Client: My target is the ATP-cone domain of the transcriptional repressor NrdR from Nitrosomonas europaea, and I have an 86-residue minibinder for it.

Target: PQVIKQDGNRVEFNREKLYTSFARALHKRPVPTGQVDAAIERILQKLLGSGVQEISSRTIGEWVMQELYSLDKVAYIRFASVYRSFEDVGD

Starting binder: SFFDELMSLMKKYVDKAVNNSEAIAEFISDLERLLRRVESKNPKLAKLIRLIISFLKIAKKELDGDDDGDGGGYAIFFFLDFVVNF

Backbone model:
């Protein structure tokens, strides 16, 4: 399915890009790679189970924050603080 | 707009700043220049820019090896990737 970015552009969902992004966020954090893979699988299942052709990046962002919370609270806190400030500006 | 300027800076540096301390410093410098223009005019945007700068400084210290390194600073690169590419 396609992701509708906040600037209105559309991109195809890219599992490898999402994995790379999680790996960057969790660099030096004590999180096994298997847990990261499972988190991405859960996001993919939510995306596919939704049945939509297009999904907003904000929805994916909420799913990412849910998974980061489970994986590593330090990474979650820092990502969420910046991301929520970004959402506030866009409102 | 100032928001469009911020988006342009993030797009410019999203791939350059990963594992590149000099590029992070350049990004910070450009962001500080933008922040000075924004501070009195858009408090929410100024807050966001200050947060981005703060986390970039943490990431730069971790990349340079100057920090004990809990790794939390690297979350900023996820944010940049996400905003630019998702």
């Amino acid at each position: 399915p396609q992701v509708i970015k906040q600037d209105g552009n559309r991109v195809e969902f890219n599992r490898e890009k999402l994995y790379t992004s999680f790996a960057r966020a969790l660099h030096k954090r004590p999180v096994p790679t298997g847990q990261v893979d499972a988190a991405i699988e859960r996001i993919l299942q939510k995306l596919l189970g939704s049945g939509v052709q297009e999904i907003s990046s904000r929805t994916i962002g909420e799913w990412v924050m849910q998974e980061l919370y489970s994986l590593d609270k330090v990474a979650y806190i820092r990502f969420a603080s910046v991301y929520r400030s970004f959402e506030d500006v866009g409102d | 707009s100032f928001f469009d300027e911020l988006m342009s800076l993030m797009k410019k540096y999203v791939d350059k700043a990963v594992n590149n301390s000099e590029a992070i410093a350049e990004f910070i410098s450009d962001l500080e220049r933008l922040l000075r223009r924004v501070e009195s005019k858009n408090p929410k945007l100024a807050k966001l820019i200050r947060l981005i700068i703060s986390f970039l400084k943490i990431a730069k210290k971790e990349l340079d090896g100057d920090d004990d390194g809990d790794g939390g600073g690297y979350a900023i690169f996820f944010f940049l990737d996400f905003v630019v590419n998702f």

What does the site look like?

Consultant: It's mostly helical. The target offers hydrophobic side chains such as Leu18, Val64, Phe79, Val82 and Phe86, bordered by basic Lys17, Arg24 and Arg78. The binder meets them mainly with helix 4. Every structure and binding outcome here is predicted, and nothing is measured.

Client: In helix 4, binder Phe79 rests against target Phe79, Val82, Tyr83 and Phe86. Is binding impaired by F79M?

Consultant: Yes, it's predicted to be impaired. Methionine reaches the same residues, but its flexible chain probably fits this aromatic patch less well than a ring.

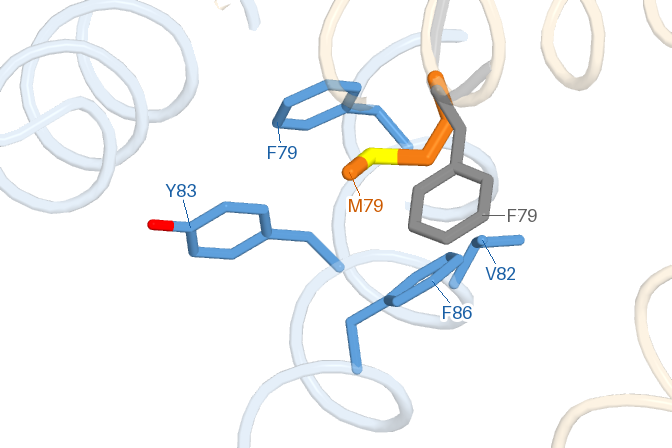
F79M, with the old side chain gray, the new one orange, and target Phe79, Val82, Tyr83 and Phe86 blue. Only one of the repeated predictions is pictured each time, with dashes for its possible hydrogen bonds; some don't hold up in repeat predictions, and the text doesn't count them.

Client: Binder Phe55, in helix 3, touches target Arg78 and Val82. Does F55W improve binding, or is it a liability?

Consultant: Neither; it's modelled as neutral. The larger ring finds no new partners.

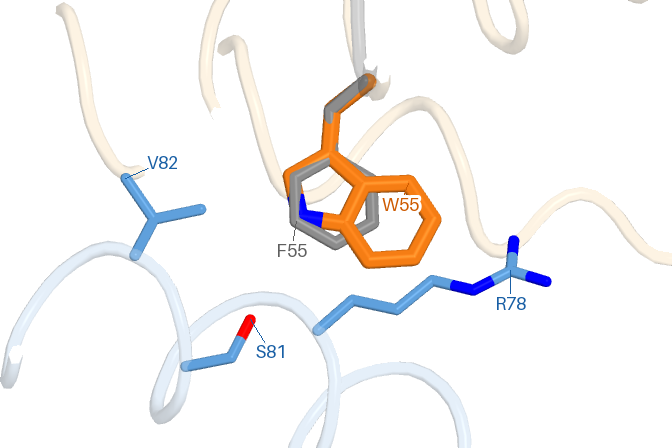
F55W beside target Arg78, Ser81 and Val82.

Client: Binder Phe78, in helix 4, reaches target Leu18, Ser21, Phe22, Ala25, Val64, Leu68 and Phe79. So if I introduce F78P, does binding go down?

Consultant: Yes, predicted binding drops. Proline touches only target Ser21, Arg24, Ala25 and Phe79, and lacking a backbone NH, it may distort the helix.

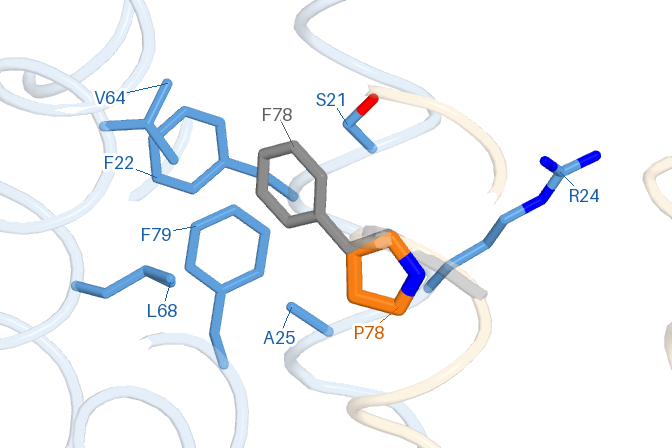
F78P near target Ser21, Phe22, Ala25 and Phe79.

Client: Binder loop residue Asp70 has a backbone hydrogen bond to target Arg29 and a salt bridge with Arg78. Is binding impaired by D70E?

Consultant: No, it's predicted to be preserved. Glutamate keeps the charge and both interactions, while contacts elsewhere come and go.

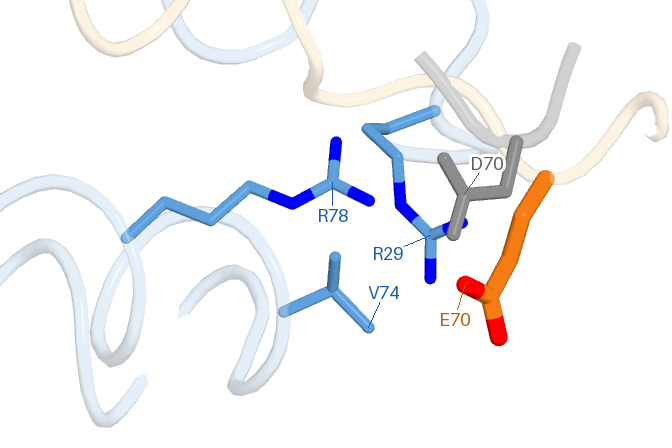
D70E with target Arg29, Val74 and Arg78.

Client: Binder Ile58, in helix 3, only grazes target Arg78. Does I58E improve binding, or is it a liability?

Consultant: It improves predicted binding. Glutamate forms a salt bridge with that arginine, apparently turning an idle position into a useful one. This candidate replaces the starting binder as the current lead.

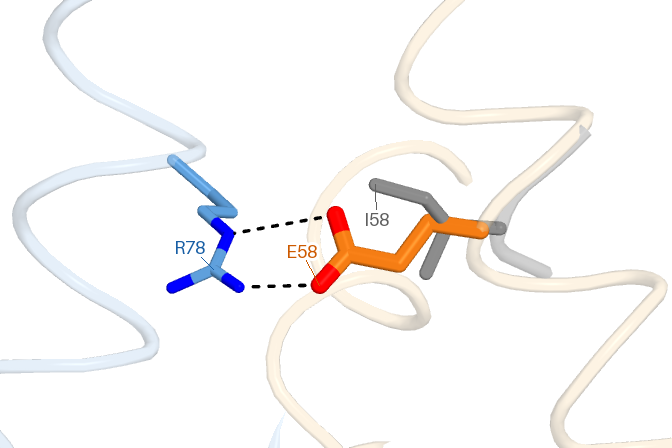
I58E beside target Arg78.

Client: Back to binder Phe78, with its broad contacts around target Leu18, Phe22 and Leu68. If I introduce F78G, does binding go down?

Consultant: No, predicted binding goes up sharply, and the mutation joins the current lead. Glycine only brushes the target, but binder Met7, Val14 and Asp81 gain contacts with target Phe86, Arg24 and Thr20, respectively. Removing the ring may let the binder settle better, so a side chain with many contacts isn't necessarily helping.

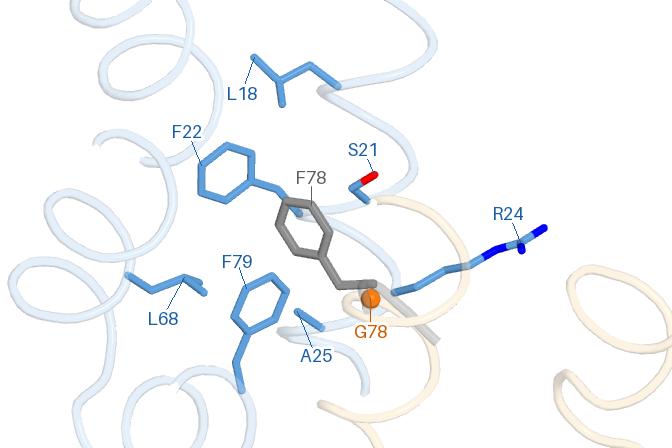
F78G near target Leu18, Ser21, Phe22, Ala25 and Leu68.

Client: Now E58R, G78N, F79I and F82G together. Binder Glu58 pairs with target Arg78, binder Gly78 makes little contact, and binder Phe79 sits in the aromatic patch. Its neighbor Phe82 meets target Leu18, Ser21, Ile60, Gly61, Val64 and Tyr83. Is binding impaired?

Consultant: Yes, severely in the prediction, which yields no reliable bound arrangement. Charge repulsion and the loss of two rings are plausible causes, but can't be separated.

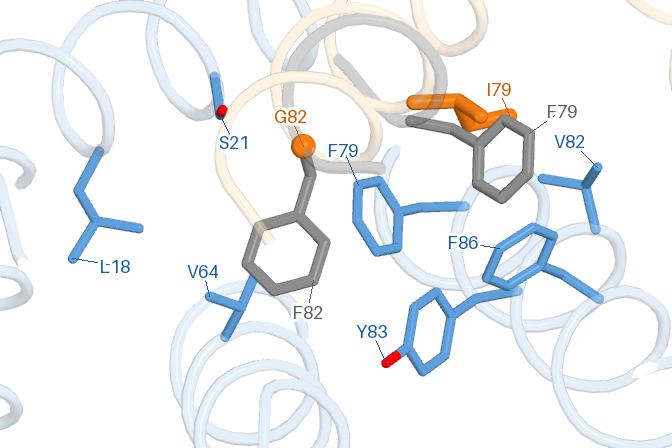
F82G and F79I laid onto the earlier design's pose, near target Leu18, Val64, Phe79 and Tyr83.

Client: Binder Leu48, in helix 3, lies against target Ser85, Phe86 and Val89. Does L48I improve binding, or is it a liability?

Consultant: It's a predicted liability. Isoleucine keeps those partners, but binder Lys44 and Leu45 lose target Asp88 and Val89. Branching nearer the backbone may shift the helix.

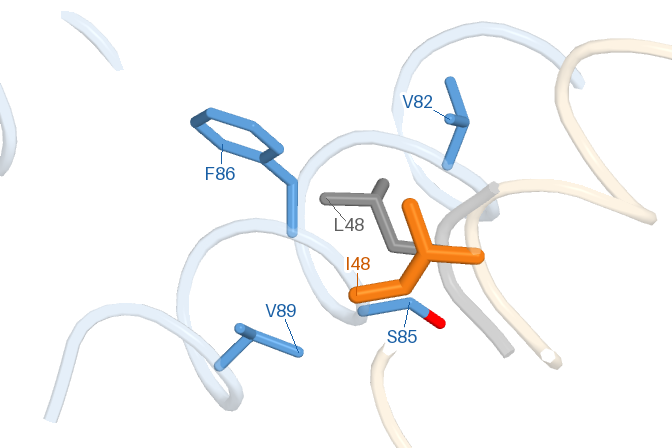
L48I with target Ser85, Phe86 and Val89.

Client: Binder Asn85 ends helix 4 and touches target Lys17. So if I introduce N85Y, does binding go down?

Consultant: No, it's expected to hold steady. Tyrosine simply leans on the same lysine.

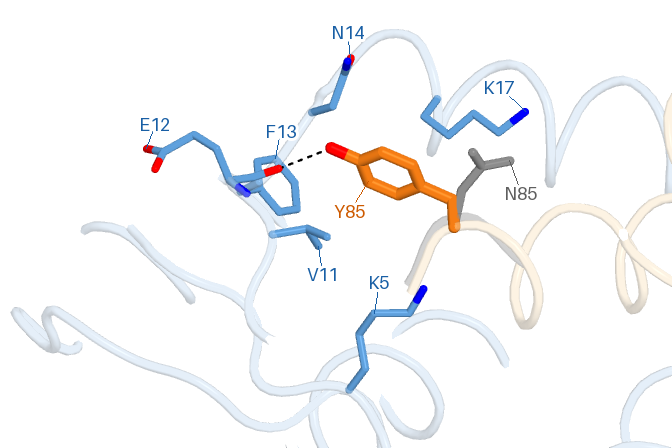
N85Y near target Lys5, Phe13 and Lys17.

Client: In the binder's helix 4, Gly72 skims target Arg29, Val74 and Arg78. Binder Asp81 touches target Thr20, hydrogen-bonds to Ser21 and pairs with Arg24, while binder Phe79 and Phe82 fill their hydrophobic sites. Is binding impaired by G72Q, F79L, D81L and F82V?

Consultant: Yes, it's predicted to be badly impaired. Binder Gln72 touches target Arg78 and binder Leu79 keeps its partners, but Leu81 loses the polar bonds and Val82 reaches only target Phe79. The smaller hydrophobic side chains may be responsible, though no mutation is isolated.

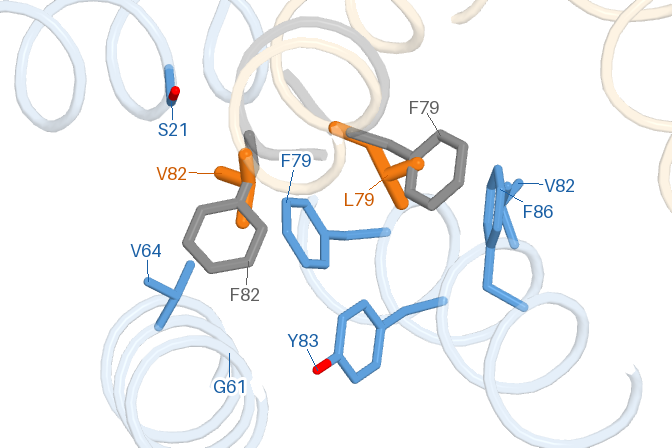
F82V and F79L among target Val64, Phe79, Tyr83 and Phe86.

Client: On that helix, binder Tyr74 touches target His27 and Lys28, and binder Ala75 touches target Ala75, Arg78 and Phe79. Binder Phe79 and Asp81 sit as before. Does combining Y74W, A75Y, F79I and D81E improve binding, or is it a liability?

Consultant: It's a large predicted liability. Binder Tyr75 gains target Ala25 and Arg29, and binder Glu81 adds a salt bridge to target Lys17. However, the tryptophan misses target Lys28, the isoleucine misses target Phe86, and binder Glu58 loses its salt bridge. Together, the mutations may disturb how the helix sits.

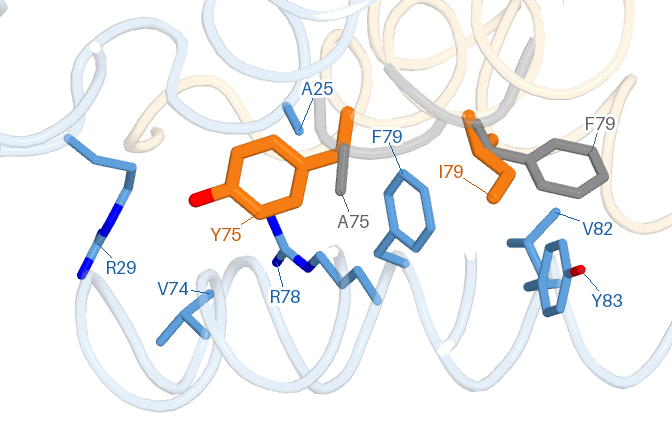
A75Y and F79I near target Ala25, Arg29, Arg78 and Phe79.

Client: Binder Val84, late in helix 4, has a backbone hydrogen bond to target Lys5. If I introduce V84A, does binding go down?

Consultant: Yes, modelled binding drops. Alanine holds no consistent contact, and polar links to target Arg24, Arg29 and Arg78 disappear elsewhere. Valine may help position the backbone.

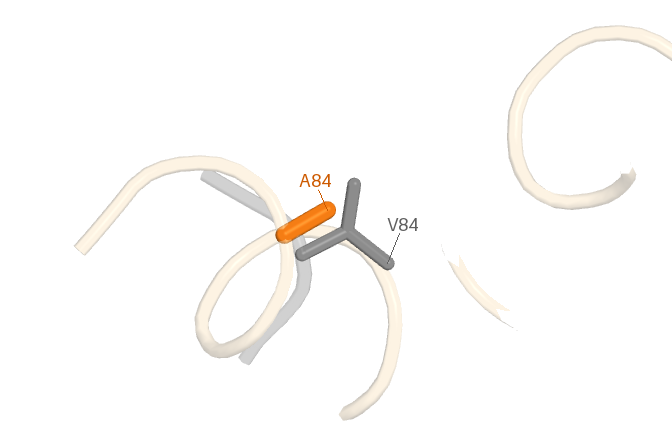
V84A, with no target residue close enough to draw.

Client: Next are V14K, F55S, G73A and D81S. Binder Val14, in helix 1, has a backbone hydrogen bond to target Arg24. Binder Phe55 touches target Arg78 and Val82, binder Gly73 in helix 4 grazes target Arg78, and binder Asp81 engages target Thr20, Ser21 and Arg24. Is binding impaired?

Consultant: Not at all; it's predicted to be enhanced, and all four enter the current lead. Binder Lys14 keeps the backbone bond, Ser55 and Ala73 make little contact, and Ser81 hydrogen-bonds to target Ser21. The salt bridges from binder positions 70 and 81 are gone. The contacts don't explain the gain, and no single mutation can take the credit.

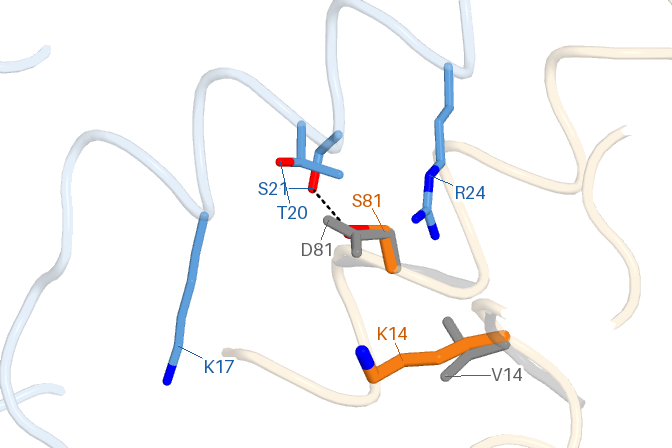
D81S and V14K with target Lys17, Thr20, Ser21 and Arg24.

Client: Binder loop residue Asn19 scarcely reaches target His27. Does N19Q improve binding, or is it a liability?

Consultant: Neither; it's computed to be neutral. Glutamine hydrogen-bonds to the histidine, but perhaps only replaces a bond to water.

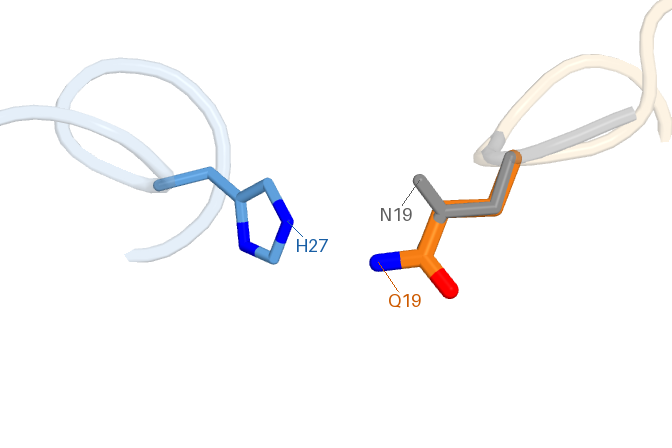
N19Q beside target His27.

Client: Binder Glu58 still pairs with target Arg78. So if I introduce E58D, does binding go down?

Consultant: No, it holds steady in the prediction. Aspartate makes the same salt bridge, suggesting that charge matters more than length here.

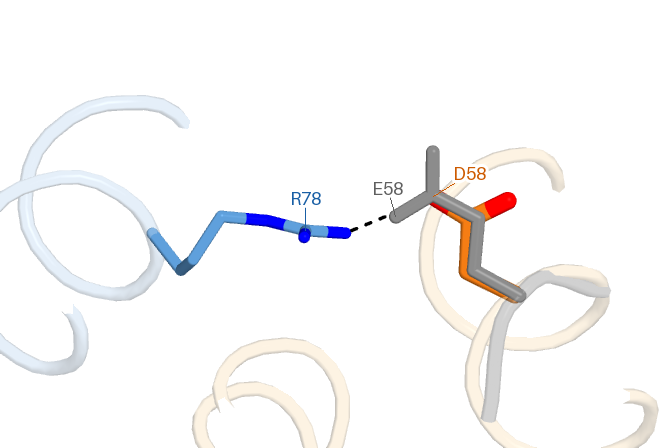
E58D beside target Arg78.

Client: Binder Tyr74 rests on target His27 and Lys28. Is binding impaired by Y74W alone?

Consultant: No, it's expected to be preserved. Tryptophan covers both residues, so either ring seems to serve.

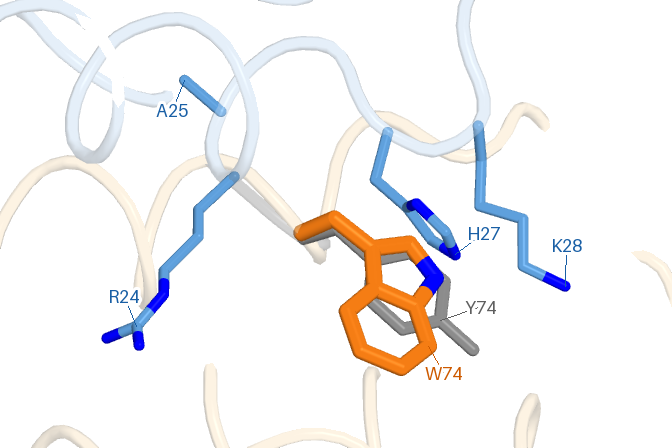
Y74W near target His27 and Lys28.

Client: Binder Gly78 just brushes target Ser21, Arg24, Ala25 and Phe79. Does G78S improve binding, or is it a liability?

Consultant: It's modelled as a liability. Serine presses against those residues and hydrogen-bonds to the backbone of target Ser21, while binder Ser81 and Phe82 lose their bonds to that residue. Even a small side chain may crowd this spot.

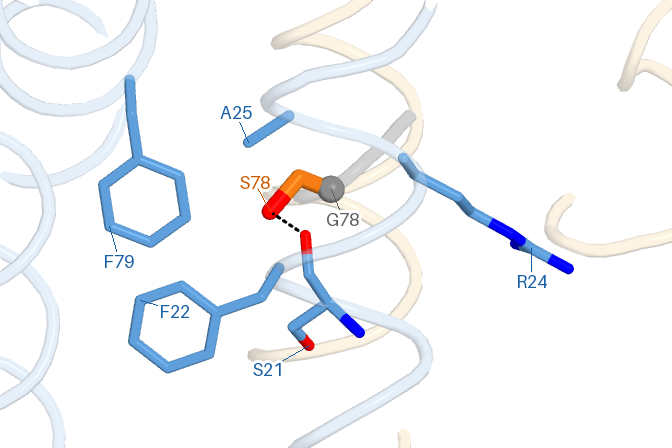
G78S with target Ser21, Arg24, Ala25 and Phe79.

Client: Binder loop residue Val18 touches target Arg24, and the binder's terminal Phe86 meets target Val3, Phe13, Lys17, Leu18 and Ile60. Binder Gly78 grazes target Ser21, to which binder Ser81 bonds. If I introduce V18I, G78F, S81Y and F86N, does binding go down?

Consultant: Yes, predicted binding drops steeply. Binder Ile18 keeps its partner and Phe78 regains hydrophobic contacts, but Tyr81 leaves target Ser21 for Lys17 and Arg24. Binder Asn86 has only a backbone hydrogen bond to target Ser57. Crowding and the lost terminal ring could both contribute.

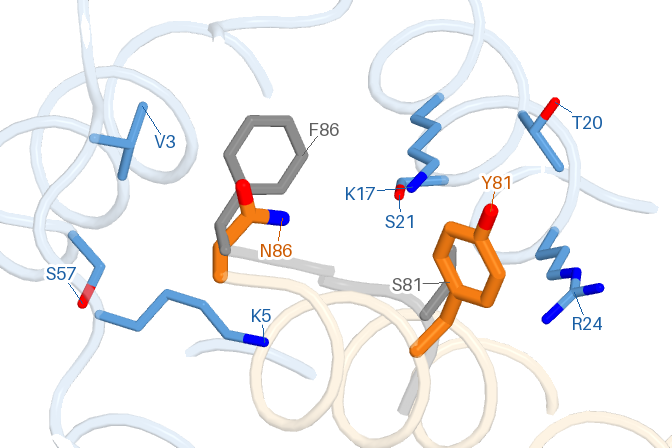
F86N and S81Y near target Val3, Lys17, Ser21, Arg24 and Ser57.

Client: Binder Met10, in helix 1, lightly touches target Phe86. Is binding impaired by M10Y?

Consultant: Yes, it's predicted to be impaired. Tyrosine hydrogen-bonds to target Arg24, but binder Met7 loses target Phe86 and binder Ser81 loses target Ser21. Accommodating the ring probably costs more than the new bond returns.

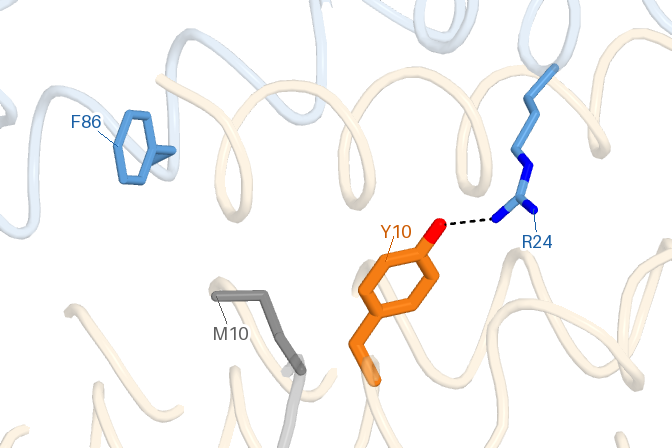
M10Y with target Arg24 and Phe86.

Client: Which candidate comes out best overall?

Consultant: The one carrying I58E, F78G, V14K, F55S, G73A and D81S. It's predicted to bind far better than the start, with a confidently modelled interface.

Final binder: SFFDELMSLMKKYKDKAVNNSEAIAEFISDLERLLRRVESKNPKLAKLIRLIISSLKEAKKELDGDDDGDGGAYAIFGFLSFVVNF

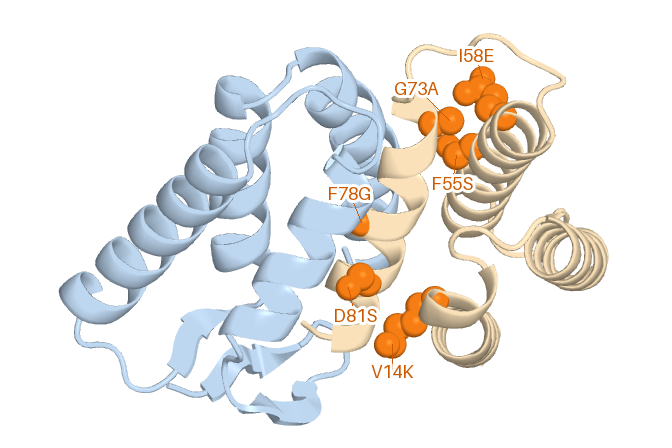
The final complex, with the target pale blue, the binder pale orange, and side chains that differ from the start as orange spheres.

Client: So what does this target want from a binder?

Consultant: The predictions favor aromatic rings at binder positions 79, 82 and 86, covering the target's hydrophobic surface, though only position 79 is tested alone. They also favor leucine at 48 and valine at 84, where even conservative mutations cost something.

At binder position 78 they favor glycine, apparently because helix 4 needs room beside target Ser21. An acid of either length at binder position 58 suits target Arg78, and tyrosine or tryptophan at 74 suits target His27 and Lys28. A small hydrogen-bonding side chain at binder position 81 fits target Ser21, although that evidence comes from combined mutations.

On the binder, the predictions argue against proline or added bulk at 78, tyrosine at 10, and stripping several interface rings at once. They also disfavor a new hydrogen bond that comes at the expense of existing bonds to target Ser21.